# Fitting a helical minibinder to acylphosphatase

This site on an acylphosphatase from Gammaproteobacteria mixes two kinds of chemistry. Positively charged arginines lie beside exposed nonpolar side chains, so a binder must cover the greasy surface while giving nearby charges and backbone groups partners to replace the water it displaces.

The target sequence is: MKTSVNEKGRVVCCRCYVSGRVQGVFFRATSRREAERLGLTGYAKNLLDGRVEVVACGDAAAVEALREWLHQGPPSAQVTAVVCETLFGEEYRGFSIG

The starting design, a 72-residue minibinder, is: SNPIVDEIDIFVEDLLLDIFDRIYKIMLKYNLFPKLAGGNPERGKRIFYRIKRRYKRKFKRFIRRLRRLFNQ

Structure prediction before any mutation:
């Protein structure tokens, strides 16, 4: 059983590495759309090893919701793993892609 | 905000970046970054990044023009 991040009223950040068929399928664009809908800041970028790195900061419940969405991704994606870690001291304006 | 312009902004930017991702991988595979910068691969990568940033900026300028047109 995994303890989720549930700190109310505070900004939390996570970095998630998304594996699978996740590049060239609009994963970054749809991650940005989801993050913006949830009020999150950060970024999504393609890594040279084929993964997508997603960093998201904001309300703990919103970050959790994005983490759940990352396991699904856009319709054309085939996600095989999502590995997340907590970040500290990160601040972003908006949500960008790279 | 305009949903048609938002769709262009979000999805076409991803396509633009995907083009540069693919070019970057080809340049790595064939060791082409030194050729951009007199033999220095790290300087070649910085030149590539500068070019990519310029095109991203041009795209965002185009999006701003579209938003103005659709707000008339």
């Amino acid at each position: 059983m995994k303890t989720s991040v549930n700190e109310k009223g505070r900004v939390v950040c996570c970095r998630c590495y998304v594996s699978g068929r996740v590049q060239g399928v609009f994963f970054r664009a749809t991650s940005r759309r989801e993050a913006e809908r949830l009020g999150l800041t950060g970024y999504a970028k393609n890594l040279l090893d084929g993964r997508v790195e997603v960093v998201a900061c904001g309300d703990a419940a919103a970050v959790e919701a994005l983490r759940e969405w990352l396991h699904q991704g856009p319709p054309s994606a085939q996600v095989t793993a999502v590995v997340c870690e907590t970040l500290f001291g990160e601040e972003y304006r908006g949500f960008s892609i790279g | 905000s305009n949903p048609i312009v938002d769709e262009i902004d979000i999805f076409v930017e991803d396509l633009l970046l995907d083009i540069f991702d693919r070019i970057y991988k080809i340049m790595l595979k064939y060791n082409l970054f030194p050729k951009l910068a007199g033999g220095n691969p790290e300087r070649g990568k910085r030149i590539f990044y500068r070019i990519k940033r310029r095109y991203k900026r041009k795209f965002k300028r185009f999006i701003r023009r579209l938003r103005r047109l659709f707000n008339q």

The binder's first helix lies across the site, reaching from the target's Arg32 and Arg33, past Phe26 and Arg28, to Leu48. Its third helix approaches the target's Ile97. All structures and outcomes here come from computation, and none has been measured in an experiment. Each round makes substitutions in the template, meaning the best design so far, and is judged against it.

## Round 1: Phe11→Gln/Asp21→Tyr

Phe11→Gln/Asp21→Tyr is strongly disfavored by the calculation. In the template's first helix, Phe11 rests against the target's Phe26, Ala29, Thr30 and Arg33, while Asp21 forms a salt bridge with target Arg28 and a hydrogen bond with Asn46. The variant cannot be placed reliably on the target. Losing either the nonpolar ring or the negative charge could be responsible, and the starting design remains the template.

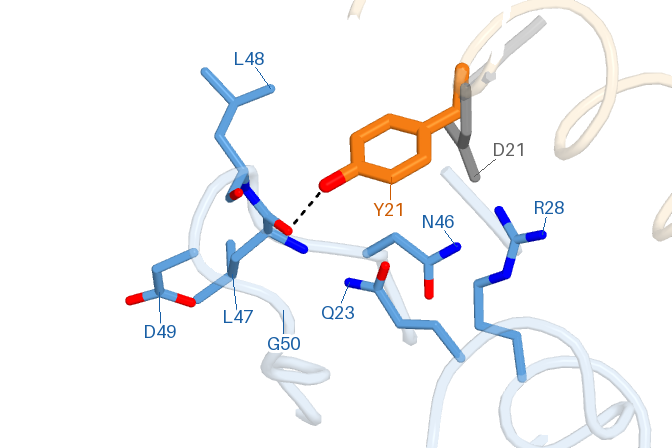
Asp21→Tyr is shown near target Gln23, Arg28, Asn46 and Leu48, with the old side chain gray, the new one orange and the target's residues blue. Each close-up shows one of several predicted models, with close polar atoms joined by dashes; the description keeps to bonds found in a majority of the models.

## Round 2: Ile10→His/Leu15→Phe

With Ile10→His/Leu15→Phe, the design is expected to be a weaker binder. Binder position 10 trades its contact with target Ala29 for packing and a hydrogen bond at Arg32. Leu15 sits against target Phe26, which the larger Phe15 only grazes. Although binder Asp14 gains contacts with the target's Arg28 backbone and Ile97, these apparently fail to repay the lost nonpolar fit. Neither substitution is kept.

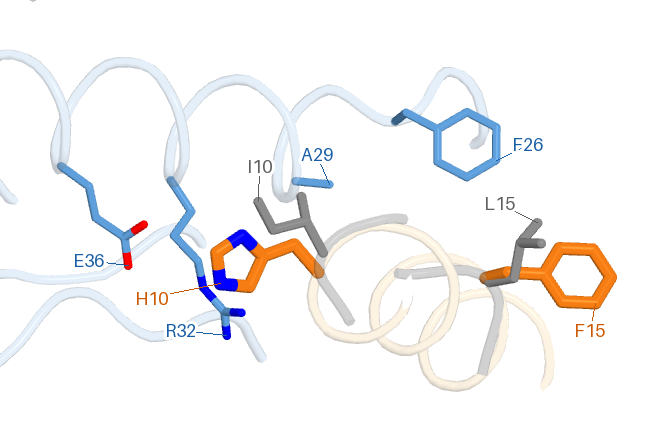
Ile10→His/Leu15→Phe is shown with target Phe26, Ala29, Arg32 and Glu36.

## Round 3: Arg54→Phe/Lys58→Leu

Arg54→Phe/Lys58→Leu is favored by the calculation, and this variant becomes the template. Both positions lie in the binder's third helix, and neither touches the target consistently before or after, so the contacts do not explain the gain. Shedding positive charge may suit an arginine-rich site, or the new side chains may steady the binder's fold.

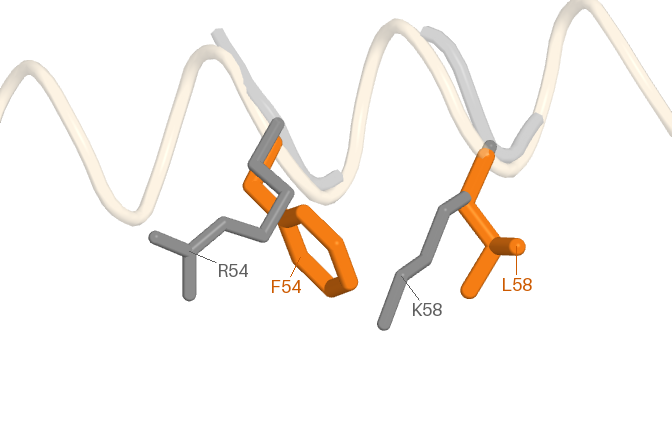
Arg54→Phe/Lys58→Leu is shown with no target residue near enough to draw.

## Round 4: Phe11→Tyr/Asp14→Trp

The calculation strongly disfavors Phe11→Tyr/Asp14→Trp, so the template stays. Binder Asp14 normally nestles among target Phe26, Arg28 and Ala29, pairing with the charge of Arg28 and hydrogen bonding to the backbone of Ala29. Tryptophan is uncharged and probably too bulky for that niche, while tyrosine adds a hydroxyl to a ring that is already closely surrounded. No dependable bound arrangement emerges, and either change could contribute.

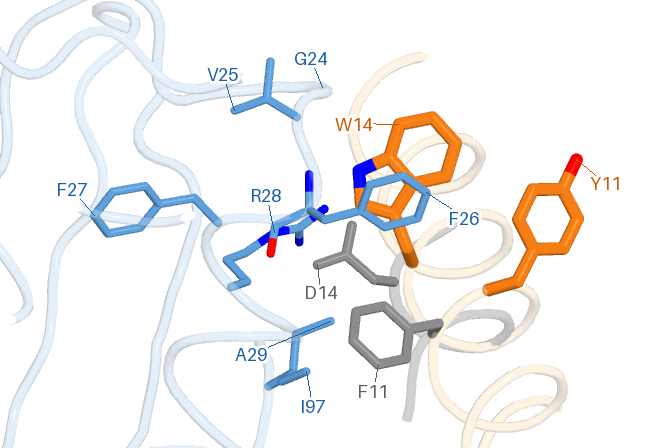
Phe11→Tyr/Asp14→Trp appears beside target Phe26, Phe27, Arg28, Ala29 and Ile97.

## Round 5: Phe11→Leu/Lys60→Gln

Phe11→Leu/Lys60→Gln is expected to give a much weaker binder and is dropped. Lys60, in the binder's third helix, lies near the like charge of target Arg32, so a neutral glutamine might relieve repulsion. Yet the modelled complex becomes uncertain. One reading is that leucine, though nonpolar, cannot replace the broad face of the Phe11 ring, but the effect of Gln60 is not tested separately.

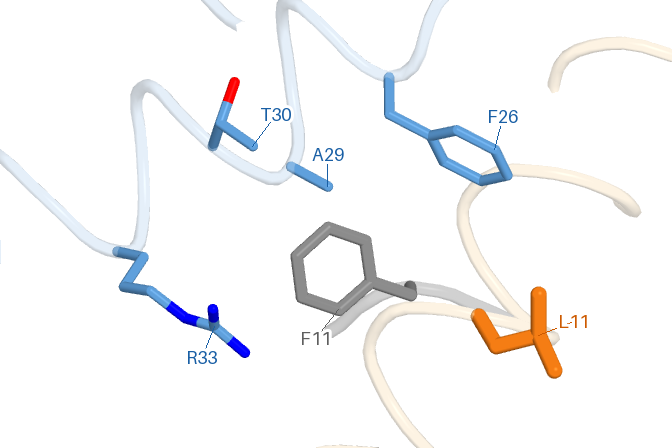
Phe11→Leu is overlaid on the earlier design's pose, with target Phe26, Ala29, Thr30 and Arg33.

## Round 6: Ile10→Leu/Lys56→Arg

Ile10→Leu/Lys56→Arg is expected to give a stronger binder, and both substitutions enter the template. Binder Ile10 has been touching target Ala29 and Arg32, and Leu10 extends that reach to Arg33. Leucine branches farther from the backbone and generally suits helices better, which may help it lie along the arginines' hydrocarbon stems. Arg56 retains the hydrogen bond that Lys56 makes to the backbone of target Ile97. The visible change is at position 10, but the credit belongs to the pair.

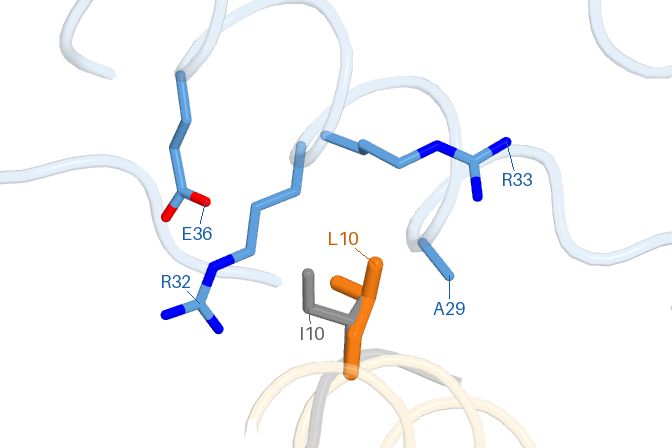
Ile10→Leu is shown among target Ala29, Arg32, Arg33 and Glu36.

## Round 7: Leu15→Phe/Lys25→Gln/Arg56→Ala

Leu15→Phe/Lys25→Gln/Arg56→Ala is heavily disfavored by the calculation. Phe15 again only skims target Phe26. Gln25 gives up the lysine's hydrogen bond to target Gln23 and merely brushes Leu48, while Ala56 loses the link to the Ile97 backbone. Binder Phe11 also slips away from target Arg33. A new salt bridge between binder Asp9 and target Arg32 seems too little to offset such scattered losses, and the template is unchanged.

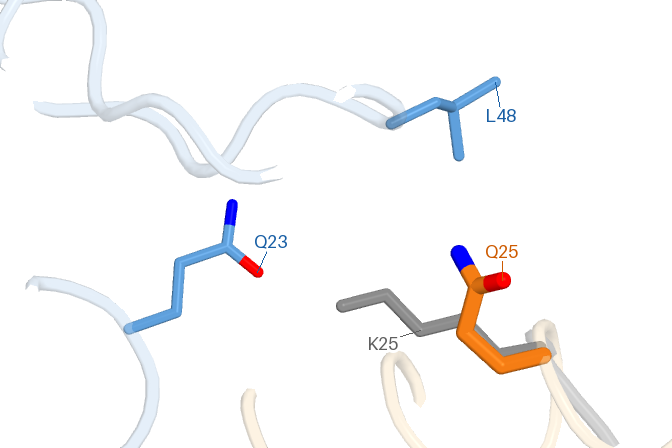
Lys25→Gln is shown beside target Gln23 and Leu48.

## Round 8: Phe11→Trp/Asp14→Gly/Lys25→His

Phe11→Trp/Asp14→Gly/Lys25→His yields a design expected to bind far more weakly, and it is set aside. Its position on the target is unresolved, so only the old contacts offer clues. Gly14 removes the carboxylate that engages target Arg28 and Ala29, and may loosen the helix. Trp11 may overfill the space beside target Phe26, and His25 may fall short of Gln23.

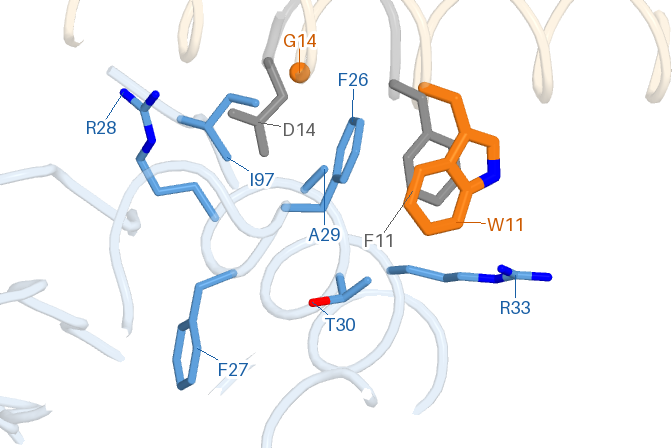
Phe11→Trp/Asp14→Gly appears with target Phe26, Arg28, Ala29, Thr30 and Arg33.

## Round 9: Phe11→Ser/Leu17→Ile/Lys25→Leu

The calculation disfavors Phe11→Ser/Leu17→Ile/Lys25→Leu by a wide margin, leaving the template in place. No trustworthy complex is predicted. Serine offers little of the surface that Phe11 presents to the target helix, and the Leu25 side chain cannot hydrogen bond to target Gln23. Binder Leu17 lies against target Ile97 and Gly98, where isoleucine's different branching might fit less well, though its share of the loss is unknown.

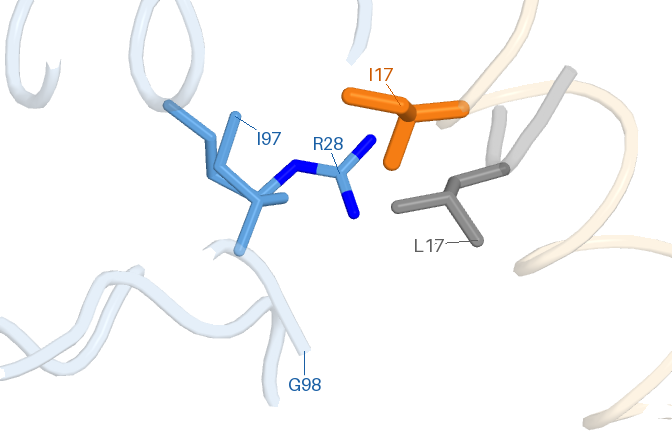
Leu17→Ile is shown near target Arg28, Ile97 and Gly98.

## Round 10: Val12→Gly/Phe20→Met

Val12→Gly/Phe20→Met is strongly disfavored by the calculation and is not carried forward. Neither binder position has a lasting contact with the target in either design, yet binder Leu15 loses its contact with target Phe26. The effect is probably indirect. Glycine could make the first helix more flexible, and replacing Phe20 could alter how the rest of the binder supports that helix.

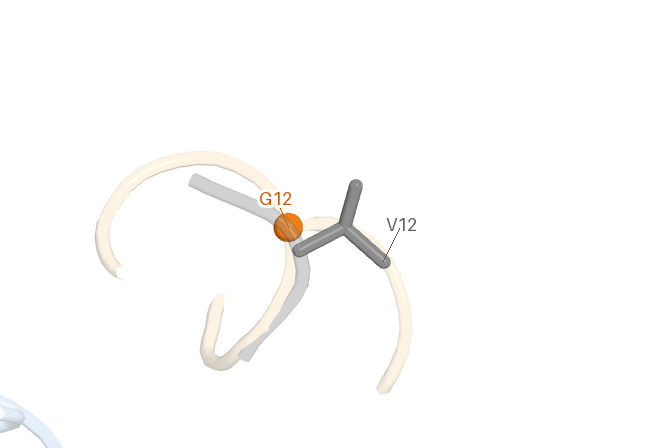
Val12→Gly is shown with the old binder laid onto the new pose and no target residue close enough to draw.

## Round 11: Asp14→Glu/Asp21→Asn

After Asp14→Glu/Asp21→Asn, the design is expected to be a much weaker binder, so both aspartates stay. Each forms a salt bridge with target Arg28 in the template, whereas the variant has no convincing placement. Glu14 keeps the charge but adds a methylene, and Asn21 keeps the size but loses the charge. Even conservative changes appear costly around this arginine, although the pair does not reveal whether reach or charge matters more.

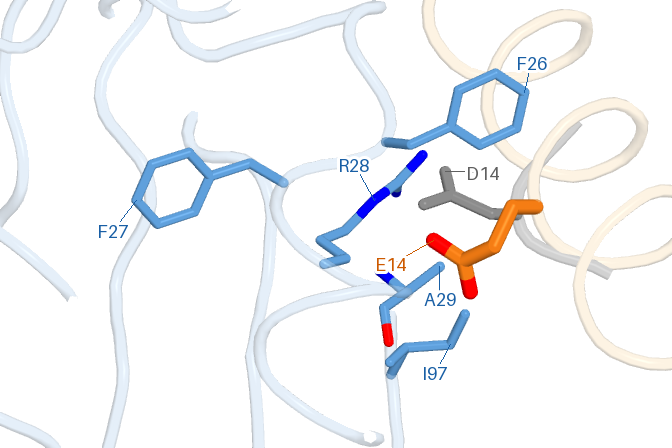
Asp14→Glu is overlaid on the earlier design's pose, near target Phe26, Arg28, Ala29 and Ile97.

## Round 12: Leu15→Asn/Leu28→Arg/Arg56→Asn

Leu15→Asn/Leu28→Arg/Arg56→Asn is sharply disfavored by the calculation, and the template holds. The prediction settles on no clear binding mode. Asn15 puts a polar amide where leucine covers target Phe26, and Asn56 may be too short to reach the backbone of target Ile97. Binder Leu28 makes only glancing contact with target Leu48, but arginine there adds positive charge that this site may resist.

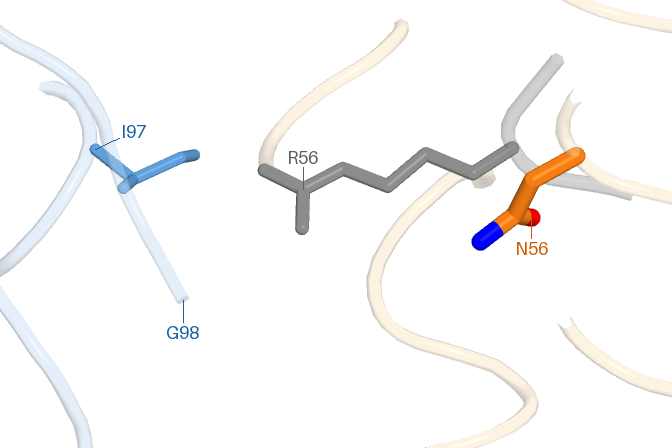
Arg56→Asn is overlaid on the earlier design's pose, beside target Ile97 and Gly98.

## Round 13: Leu10→Glu/Phe11→Tyr/Arg56→Tyr

Leu10→Glu/Phe11→Tyr/Arg56→Tyr is expected to weaken binding greatly and is discarded. Glutamate could in principle pair with target Arg32 or Arg33, but no reliable complex supports that idea, and it replaces a leucine that fits against those residues and Ala29. Tyr56 may forfeit the hydrogen bond to target Ile97. As in round 4, Tyr11 accompanies a large loss without being isolated as its cause.

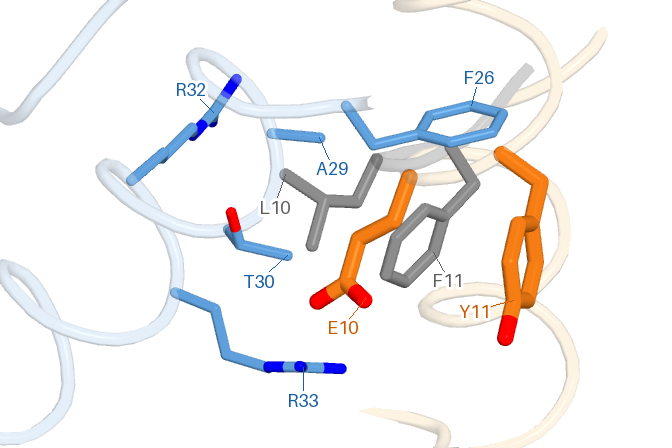
Leu10→Glu/Phe11→Tyr is overlaid on the earlier design's pose, with target Phe26, Ala29, Thr30, Arg32 and Arg33.

## Round 14: Asp21→Asn/Leu28→Tyr

The calculation strongly disfavors Asp21→Asn/Leu28→Tyr, and neither change is retained. The variant's placement is again uncertain. Asn21 could still hydrogen bond to target Asn46, but it cannot form a salt bridge with target Arg28. Together with round 11, this suggests that the charge at position 21 matters, although a bulky tyrosine near target Leu48 may carry its own cost.

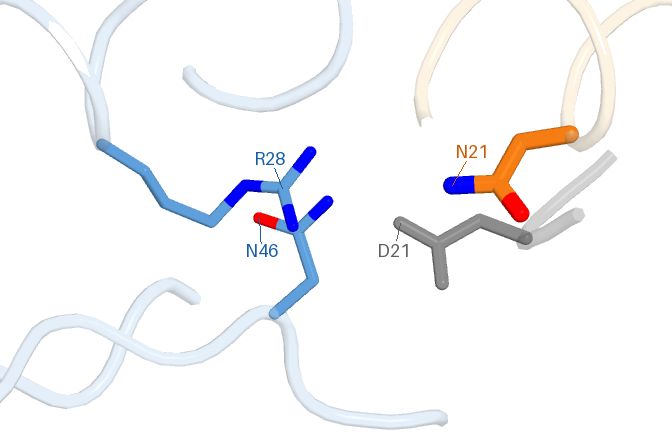
Asp21→Asn is shown with target Arg28 and Asn46.

## Round 15: Phe11→Glu/Asp21→Glu

Phe11→Glu/Asp21→Glu is expected to make a far weaker binder, so the template remains. Extra negative charge might seem to suit this target, yet no credible bound arrangement results. Glu11 would put a carboxylate against target Phe26 and Ala29, where shedding its water is probably costly. Glu21 preserves the charge but may overshoot the geometry that lets aspartate meet target Arg28 and Asn46 together.

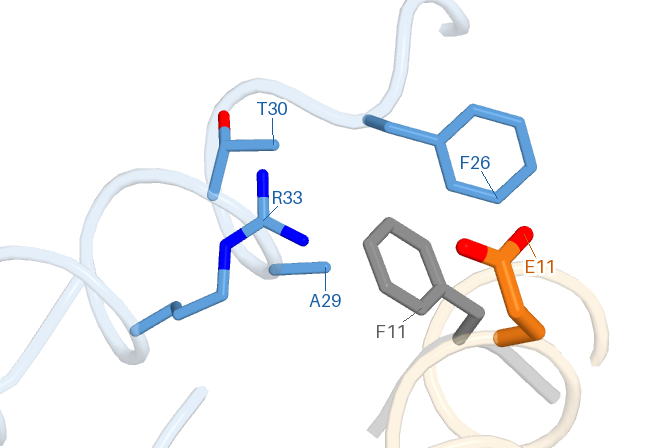
Phe11→Glu is overlaid on the earlier design's pose, among target Phe26, Ala29, Thr30 and Arg33.

## Round 16: Phe11→Gln/Leu15→Glu

Phe11→Gln/Leu15→Glu is heavily disfavored by the calculation and is left behind. Gln11 scarcely reaches target Phe26 and loses the ring's contacts with Ala29, Thr30 and Arg33. Binder Asp14 also stops packing against target Arg28. Glu15 still lies against target Phe26, but a charged side chain is probably a poorer cover for that ring than leucine. A contact can persist even as its chemistry becomes less suitable.

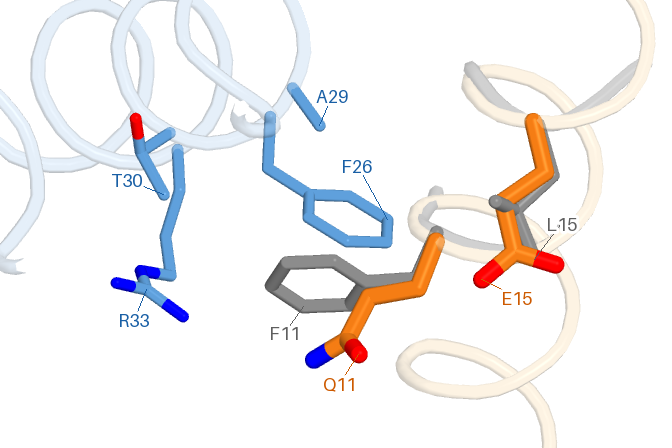
Phe11→Gln/Leu15→Glu appears beside target Phe26, Ala29, Thr30 and Arg33.

## Round 17: Lys25→Arg/Ala37→Gly/Arg65→Phe

The calculation favors Lys25→Arg/Ala37→Gly/Arg65→Phe, and all three join the template. Arg25 keeps the hydrogen bond to target Gln23, adds others to the backbones of Leu47 and Leu48, and leans against Leu48. Its broad guanidinium group can donate hydrogen bonds in several directions, which plausibly explains the gain. Binder positions 37 and 65, in the second and third helices, make no persistent target contact before or after, but could contribute indirectly.

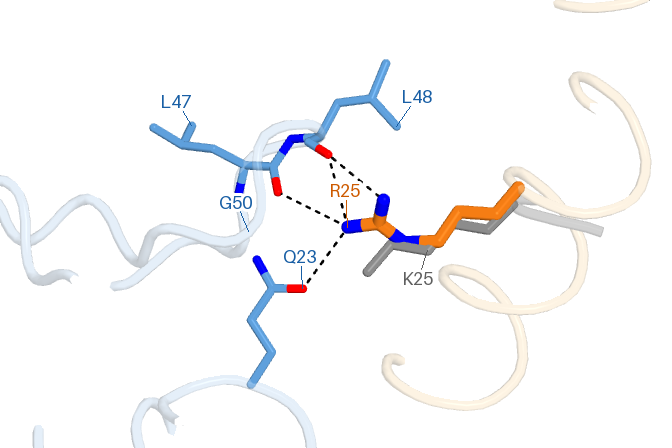
Lys25→Arg is shown with target Gln23, Leu47, Leu48 and Gly50.

## Round 18: Leu10→Asn/Phe11→Met/Arg25→Met

With Leu10→Asn/Phe11→Met/Arg25→Met, the design is expected to be a weaker binder, and the template stands. Asn10 still touches target Ala29 and hydrogen bonds to its backbone and to Arg32, but no longer reaches Arg33. Met11 retains only target Phe26, while Met25 loses the arginine's hydrogen bonds and hardly meets Leu48. Binder Leu17 also parts from target Arg28, and binder Leu28 from target Leu48. The new polar contacts apparently cannot make up for these losses.

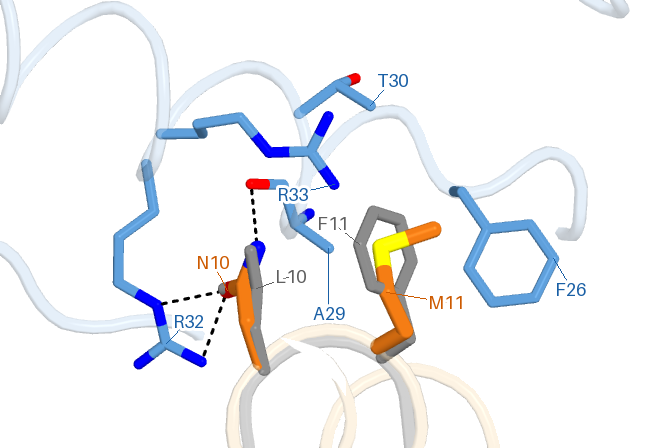
Leu10→Asn/Phe11→Met is shown with target Phe26, Ala29, Thr30, Arg32 and Arg33.

## The resulting design

The best design overall is the template from round 17, which the calculation favors by a large margin over the start. It carries Ile10→Leu/Lys25→Arg/Ala37→Gly/Arg54→Phe/Lys56→Arg/Lys58→Leu/Arg65→Phe, and its interface is predicted with confidence.

Its sequence is: SNPIVDEIDLFVEDLLLDIFDRIYRIMLKYNLFPKLGGGNPERGKRIFYRIKRFYRRLFKRFIRFLRRLFNQ

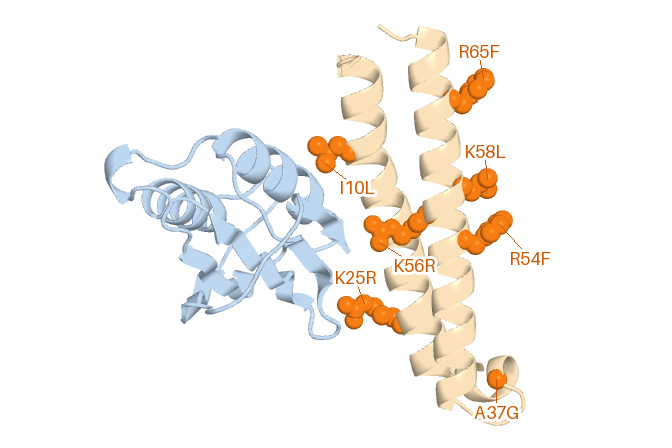
The whole final complex is shown with the target pale blue, the binder pale orange and the side chains that differ from the start as orange spheres.

## What this target wants from a binder

The predictions favor a helix that places acids precisely around the target's arginines. In the final model, binder Asp14, Asp18 and Asp21 pair with target Arg28, and Glu13 pairs with Arg32. Short, charged aspartate appears to suit positions 14 and 21, where it also bonds to the target's Ala29 backbone and Asn46, respectively. Every variant altering either position is strongly disfavored, though always alongside other changes.

Beside those acids, the predictions favor nonpolar side chains of a particular shape. Phenylalanine at binder position 11 spans target Phe26, Ala29, Thr30 and Arg33, and no variant replacing it is favored, whether the newcomer is aromatic, aliphatic or polar. Leucines at 10, 15 and 17 extend this surface, while binder Tyr24 and Leu28 cover target Leu48. Toward the edges, the favored designs use long hydrogen bond donors, with arginine at 25 reaching target Gln23 and the Leu47 and Leu48 backbones, and arginine at 56 reaching the Ile97 backbone.

The calculations argue against resizing or neutralizing Asp14 and Asp21, putting polar groups or a bulky Phe15 against target Phe26, and introducing glycine into the first helix. Positions away from the target also appear to matter, since changes confined to them move the prediction in both directions. A new hydrogen bond or salt bridge is not favored here when it comes at the expense of the existing fit.